# Reshaping a minibinder for lipoprotein YvcA

The target is lipoprotein YvcA from Bacillaceae: MALKRYWQALWLSALVLMAGCHMEEQKEQPKKWPDTVAFQDEFTREFMASTKEVKEGYYLFQSQTDGYTMLFPKDAVVAKGLYERDGKDFESLAIGWDNEEENLDYSIDLQYEQGEYMEDIETNLYLLSSRAYADYNGSYMKQEYNDKTIYFAKSQKDISVDDKHDTEYLFFSYIKSNNSHQGVLFIYSVNCNDARKSCQVKVEEEEKTAKMLMRSITFYD

The starting binder is: DILEEFKEYLEEFDEHLDDRVDEYKDLIDDFGLPFKNPLNRIQALKRYLKKEFERGLREKLKEYYEK

Computed backbone of the complex, before any changes:
Amino acid sequence: MALKRYWQALWLSALVLMAGCHMEEQKEQPKKWPDTVAFQDEFTREFMASTKEVKEGYYLFQSQTDGYTMLFPKDAVVAKGLYERDGKDFESLAIGWDNEEENLDYSIDLQYEQGEYMEDIETNLYLLSSRAYADYNGSYMKQEYNDKTIYFAKSQKDISVDDKHDTEYLFFSYIKSNNSHQGVLFIYSVNCNDARKSCQVKVEEEEKTAKMLMRSITFYD
Amino acid sequence: DILEEFKEYLEEFDEHLDDRVDEYKDLIDDFGLPFKNPLNRIQALKRYLKKEFERGLREKLKEYYEK
């Protein structure tokens, strides 16, 4: 190896390191986190890809399977006690937040899987309907995108425990990658936060929000 | 048909869901949900219990598609 080539390699390496540090707009995550529910919750912030809102009111959620990302409400939490993951092939979680001004509670129940059985649309839709407890007997509306297909349904269900009663509004979907064996069972639900106060679910607005979140699911294989 | 087998198992599970909810409802406080409304906590528990039951069915489904 000629001495000139060795020196050129050293200088190129130094330039690459300097450019790499500058070009690697890696999420410089300061120890000081945003004053939002998502970042103040120790478990939830582990899923946030950066401290930046990628859309007003939403962070980018990064799955610990590395299999998908989605929009995540800045004032939501991932329920640690309901979280399960099996390697890179399975993730199950529940997300919760509220809107005290509107007297509404929100949840997302999400299950991600990777495997050939995710190609079985009929079986996954049956399991989704059963899990939602929506008493649903209608068809799913199929919406195709370049990277994924979404099978969407909506319903409402009376819920009760002891003498308490409420109506749960449900928007649920099977979100299937077009390019891999990846899929998500997604259930978005809305009902009253405080039963002693009135609440009014704006069904059309909530459907729009649910669909926006469902469309934000992006698969990575 | 694997789907018909799953329908039977899920119907049997649903018949006993209330008893399972009663058995496990003391765990609700450990879930870490921000809900003040107890109905919402119970719904989360119901879905969790269903997901745990379905893991066995999903293992069968996985085996079916692997041969």

All structures and binding changes here are computed predictions, not measurements.

## The connecting loop and the second helix

With P34A, predicted binding stays about level with the incumbent, the best design so far and for now the starting sequence. Pro34, in the binder's loop, rests against the target's Val77 and Gly96. Alanine keeps Val77 and trades Gly96 for Ala79, so the rigid proline ring appears dispensable. The incumbent stays.

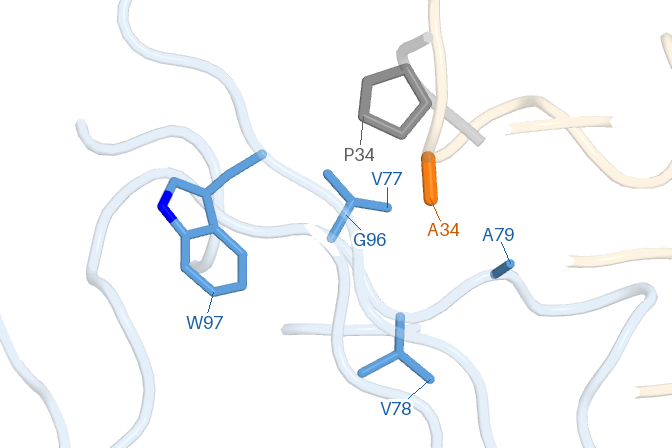
P34A near the target's Val77, Ala79 and Gly96, with the old side chain gray, the new one orange and target residues blue. Dashes in these pictures mark polar contacts in a single prediction; the text follows the consensus of the predictions, so the two can differ.

As for E54W, this design is predicted to bind more loosely and is dropped. Glu54, on the binder's second helix, forms a salt bridge with the target's Arg131. Tryptophan instead lies against the target's Gln111 and Leu127. The added bulk apparently does not make up for leaving the arginine without this polar partner.

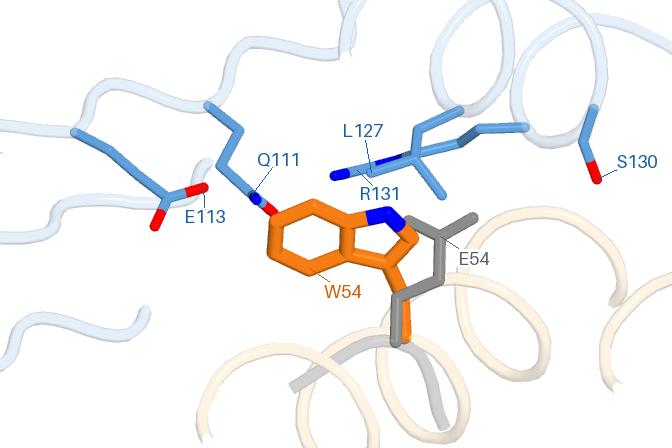
E54W among the target's Gln111, Leu127 and Arg131.

Next to the incumbent, the L39Q design is expected to bind about equally well, and is not kept. Leu39, early in the binder's second helix, touches the target's Ile159, Val161 and nearby residues as far as Asp166. Glutamine retains only Ile159 and Val161, which suggests that leucine's wider reach adds little.

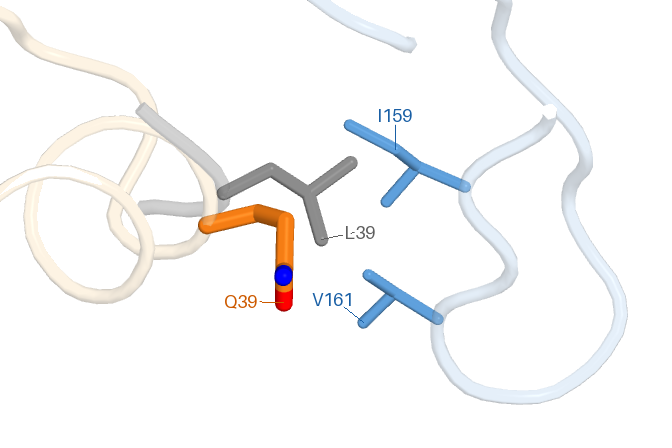
L39Q beside the target's Ile159 and Val161, with the old binder laid onto the new pose.

## Contacts across both helices and the loop

Once D14K/E52I is made, the binder's modelled grip is far looser, and the pair is discarded. Asp14, on its first helix, grazes the target's Ser130 and Tyr133, while lysine finds no steady partner. On its second helix, Ile52 removes the like-charge pairing of Glu52 with the target's Glu84, but hardly touches that residue. These contacts do not explain the loss. Both replacements make the binder less negative, and their effects cannot be separated.

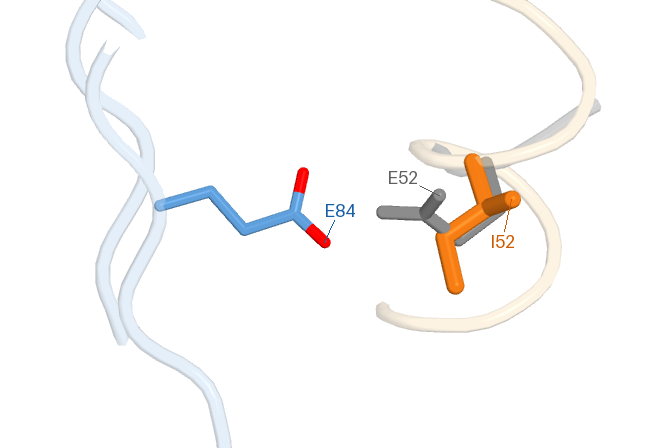
E52I beside the target's Glu84.

The model says F31Y/E54L greatly weakens the interface, so neither replacement is carried forward. Tyr31, ending the binder's first helix, preserves phenylalanine's backbone hydrogen bond to the target's Gly81 and its contact with Leu82. The binder's Leu54 leans on the target's Arg131 but cannot form a salt bridge or side-chain hydrogen bond. This echoes E54W, although the tyrosine may share the blame.

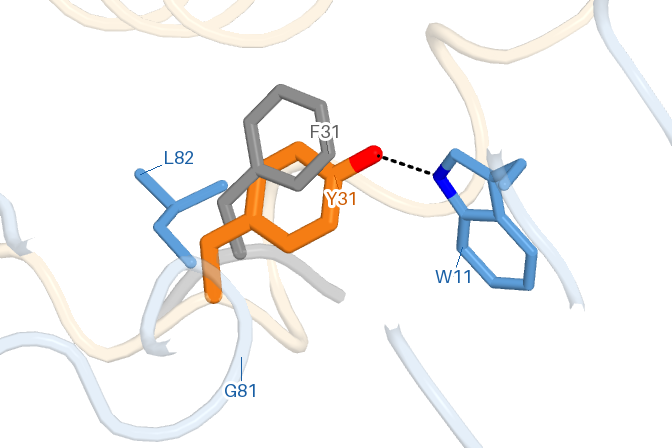
F31Y with the target's Trp11, Gly81 and Leu82.

When it comes to K46L/R47N, predicted binding gets far worse and the incumbent stands. Arg47, on the binder's second helix, bridges to the target's Glu168, hydrogen-bonds to the Ala132 backbone and lies against Asp109 and Ile187. The shorter, neutral asparagine only brushes the target's Asp109 and Arg131. The binder's Leu46 also loses lysine's faint contact with the target's Tyr133. Losing the arginine's network is a plausible cause, but this design cannot isolate it.

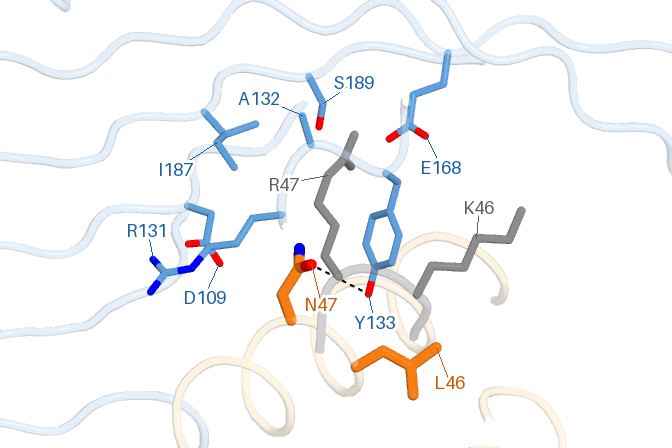
K46L/R47N near the target's Asp109, Ala132, Tyr133, Glu168 and Ile187.

For N37L, the prediction is binding much like the incumbent's, and the replacement is not adopted. Asn37, in the binder's loop, hydrogen-bonds to the backbone of the target's Cys192, whereas leucine settles against Asn193. Either that bond contributes little or the new contact offsets its loss.

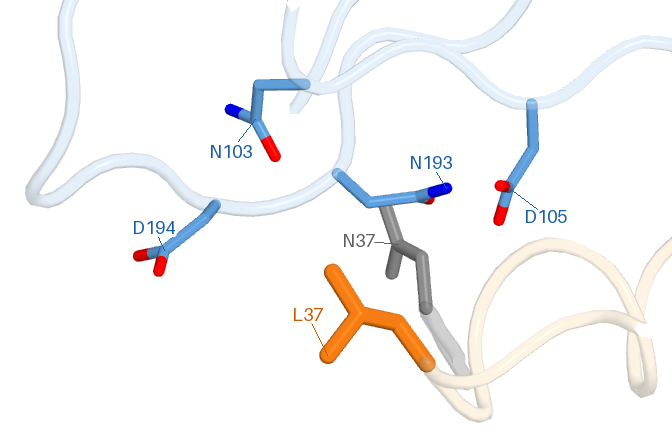
N37L near the target's Asp105 and Asn193, with the old binder laid onto the new pose.

Compared with the incumbent, F31I/K50W is predicted to bind far worse and is set aside. The binder's Ile31 still touches the target's Leu82 but loses the backbone hydrogen bond to Gly81. On the binder's second helix, Lys50 hydrogen-bonds to the target's Ser130 and lies along Tyr133. Tryptophan gives up both interactions and rests on the target's Ser130 and Arg131. A branched side chain at 31, a bulky ring at 50, or both may fit poorly.

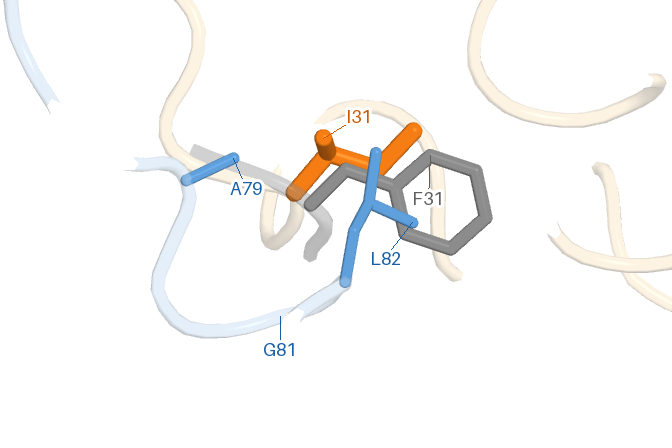
F31I beside the target's Ala79, Gly81 and Leu82.

## The second helix, from the target's Val161 to Tyr133

With L39A in place, the binder is expected to grip more tightly, and this design becomes the incumbent. Alanine keeps the target's Ile159 and Val161 while shedding leucine's contacts with Ser160, Lys164, His165 and Asp166. Farther along, the binder's Arg58 gains contact with the target's Leu127. Glutamine kept the same partners at 39 without a gain, so small size may be what matters, perhaps letting the helix seat more comfortably.

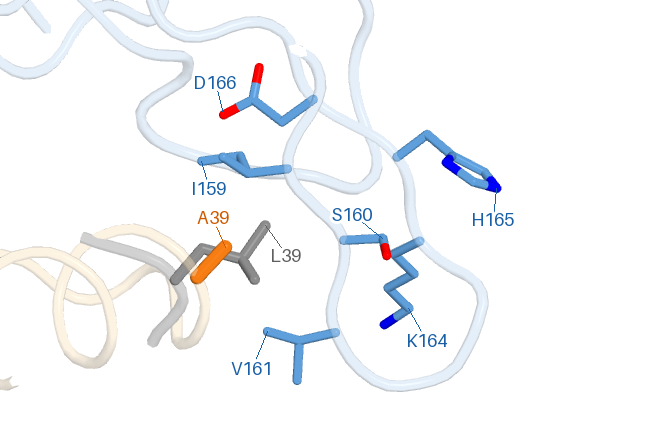
L39A beside the target's stretch from Ile159 to Asp166.

In the model, K50I leaves the interface about as strong as that of the Ala39 incumbent, which stays. Isoleucine cannot make lysine's hydrogen bonds to the target's Ser130, but it keeps the contacts with Arg131 and Tyr133. The binder's Glu54 also picks up a hydrogen bond to that serine. An aliphatic chain at 50 seems sufficient, possibly helped by this compensation.

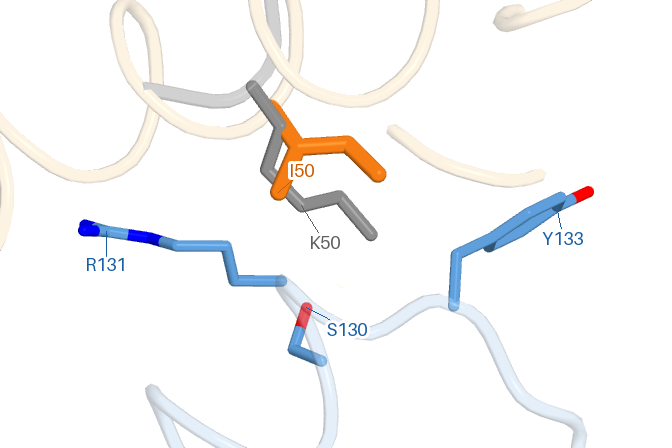
K50I against the target's Ser130, Arg131 and Tyr133.

Turning to K46I, predicted binding drops sharply and the replacement is discarded. The binder's Lys46 only skims the target's Tyr133, and isoleucine has no steady contact, which hardly explains so large a loss. Elsewhere, the binder's Leu17 loses the target's Tyr133 and its Phe35 loses Tyr106, hinting at a wider shift. Both hydrophobic residues tried at 46 accompany large losses, so R47N need not account for the earlier one alone.

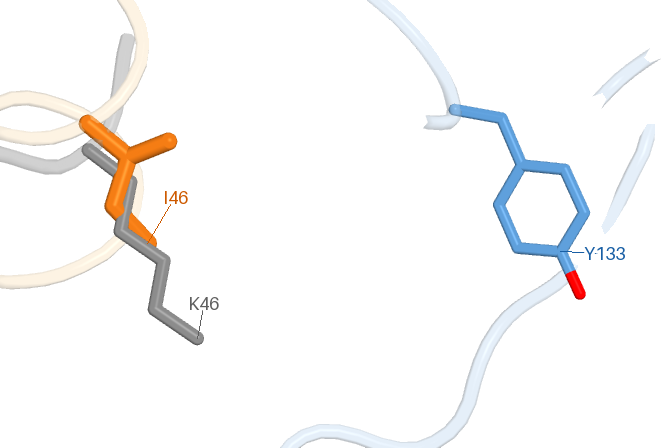
K46I near the target's Tyr133.

## The first helix and its neighbors

The L17I design is modelled as binding more loosely, and is not kept. Leu17, on the binder's first helix, sits against the ring of the target's Tyr133, which isoleucine scarcely reaches. The two are isomers, so shape is the likely issue: isoleucine branches closer to the backbone and also suits helices less well.

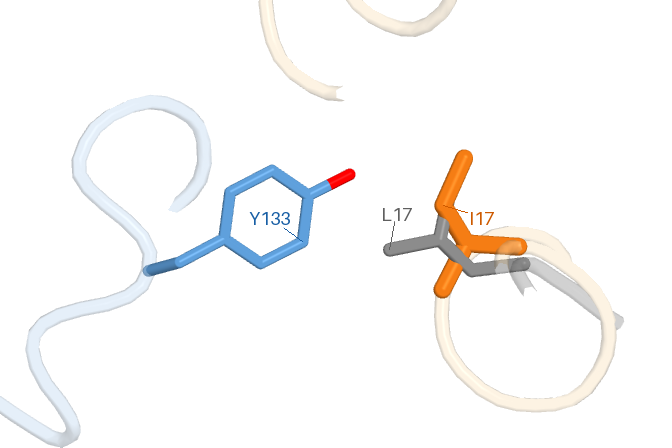
L17I beside the target's Tyr133, with the old binder laid onto the new pose.

Set against the incumbent, L17A/F35L is expected to bind worse and is also left behind. The binder's Ala17 makes no steady contact with the target. In the binder's loop, Leu35 keeps the target's Gly96 and Asp105 but loses Tyr106 and Ser107, which phenylalanine's flat ring covers. Both replacements shrink a hydrophobic contact. The loss fits the L17I result, leaving the separate cost of F35L unknown.

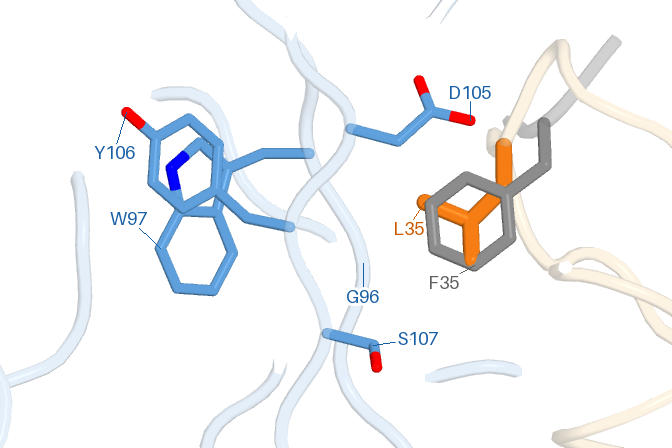
F35L over the target's Gly96, Asp105, Tyr106 and Ser107.

After K7M/E54W, the predicted grip is far looser, and the incumbent remains. In the incumbent, the binder's Lys7 lies against the target's Tyr126 and its Glu54 pairs with Arg131. The new design has no reliable modelled placement, so its contacts cannot be interpreted. E54W was already unfavorable alone on the starting sequence, but methionine's share is unknown.

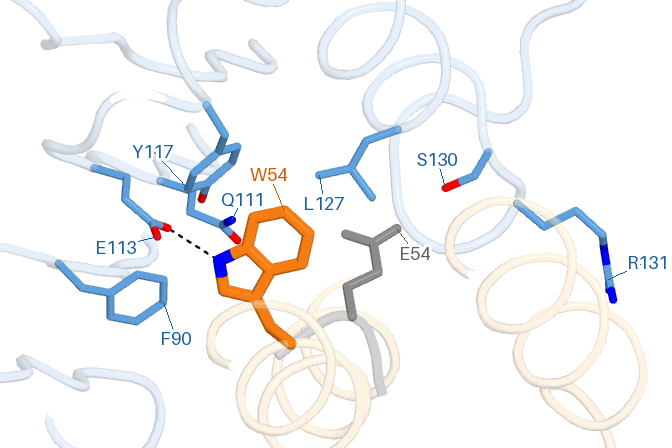
K7M/E54W at position 54, with the target's Gln111, Leu127 and Arg131.

The model finds that E11K/E54Q strengthens the interface, making this design the incumbent. Position 11, on the binder's first helix, has no steady target contact as either glutamate or lysine. The binder's Gln54 trades the salt bridge for hydrogen bonds to the target's Arg131 and the Leu127 backbone, and nestles against both residues. Unlike glutamate's carboxylate, its amide can donate as well as accept hydrogen bonds. That plausibly explains the gain, though a contribution from Lys11 cannot be excluded.

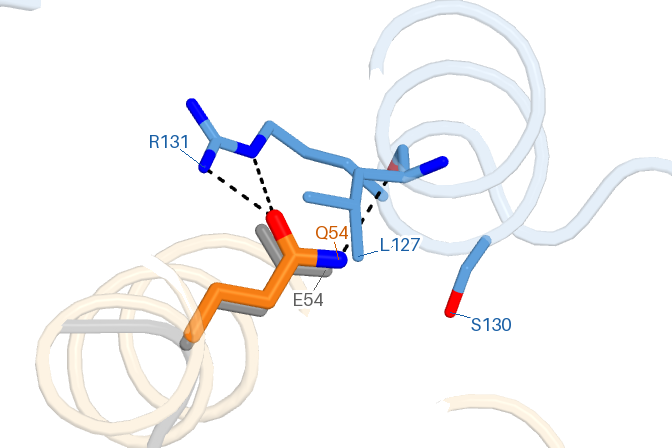
E54Q beside the target's Leu127, Ser130 and Arg131.

## The interface as a whole

The best design carries E11K/L39A/E54Q and is predicted to bind far better than the start, with a confidently modelled interface: DILEEFKEYLKEFDEHLDDRVDEYKDLIDDFGLPFKNPANRIQALKRYLKKEFQRGLREKLKEYYEK

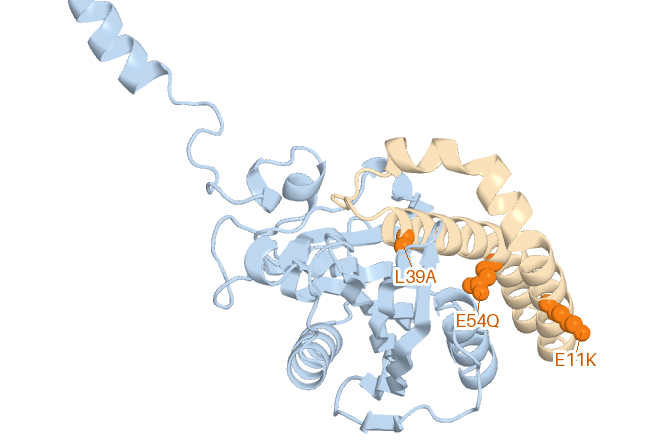
The final complex, with the target pale blue, the binder pale orange and the changed side chains as orange spheres.

On the binder's second helix, the predictions favor a small side chain at 39 against the target's Ile159 and Val161. They favor a hydrogen-bonding one at 54 beside the target's Leu127 and Arg131, with glutamine, tested alongside Lys11, faring best. They also support keeping the binder's Lys46 and Leu17 near the target's Tyr133.

The binder's Arg47, paired with the target's Glu168, looks worth preserving, as do its Phe31 and Phe35, though each was changed only in combination. The binder's Asn40, Lys51, Arg55 and Arg58 supply further modelled hydrogen bonds and salt bridges, but were never varied. Binder positions 34, 37 and 50 each tolerate the aliphatic replacement tried there alone.

The predictions argue against hydrophobic residues at binder positions 46 and 54, and against shortening the reach of Leu17. Overall, they favor close fit and well-placed polar groups over added hydrophobic bulk.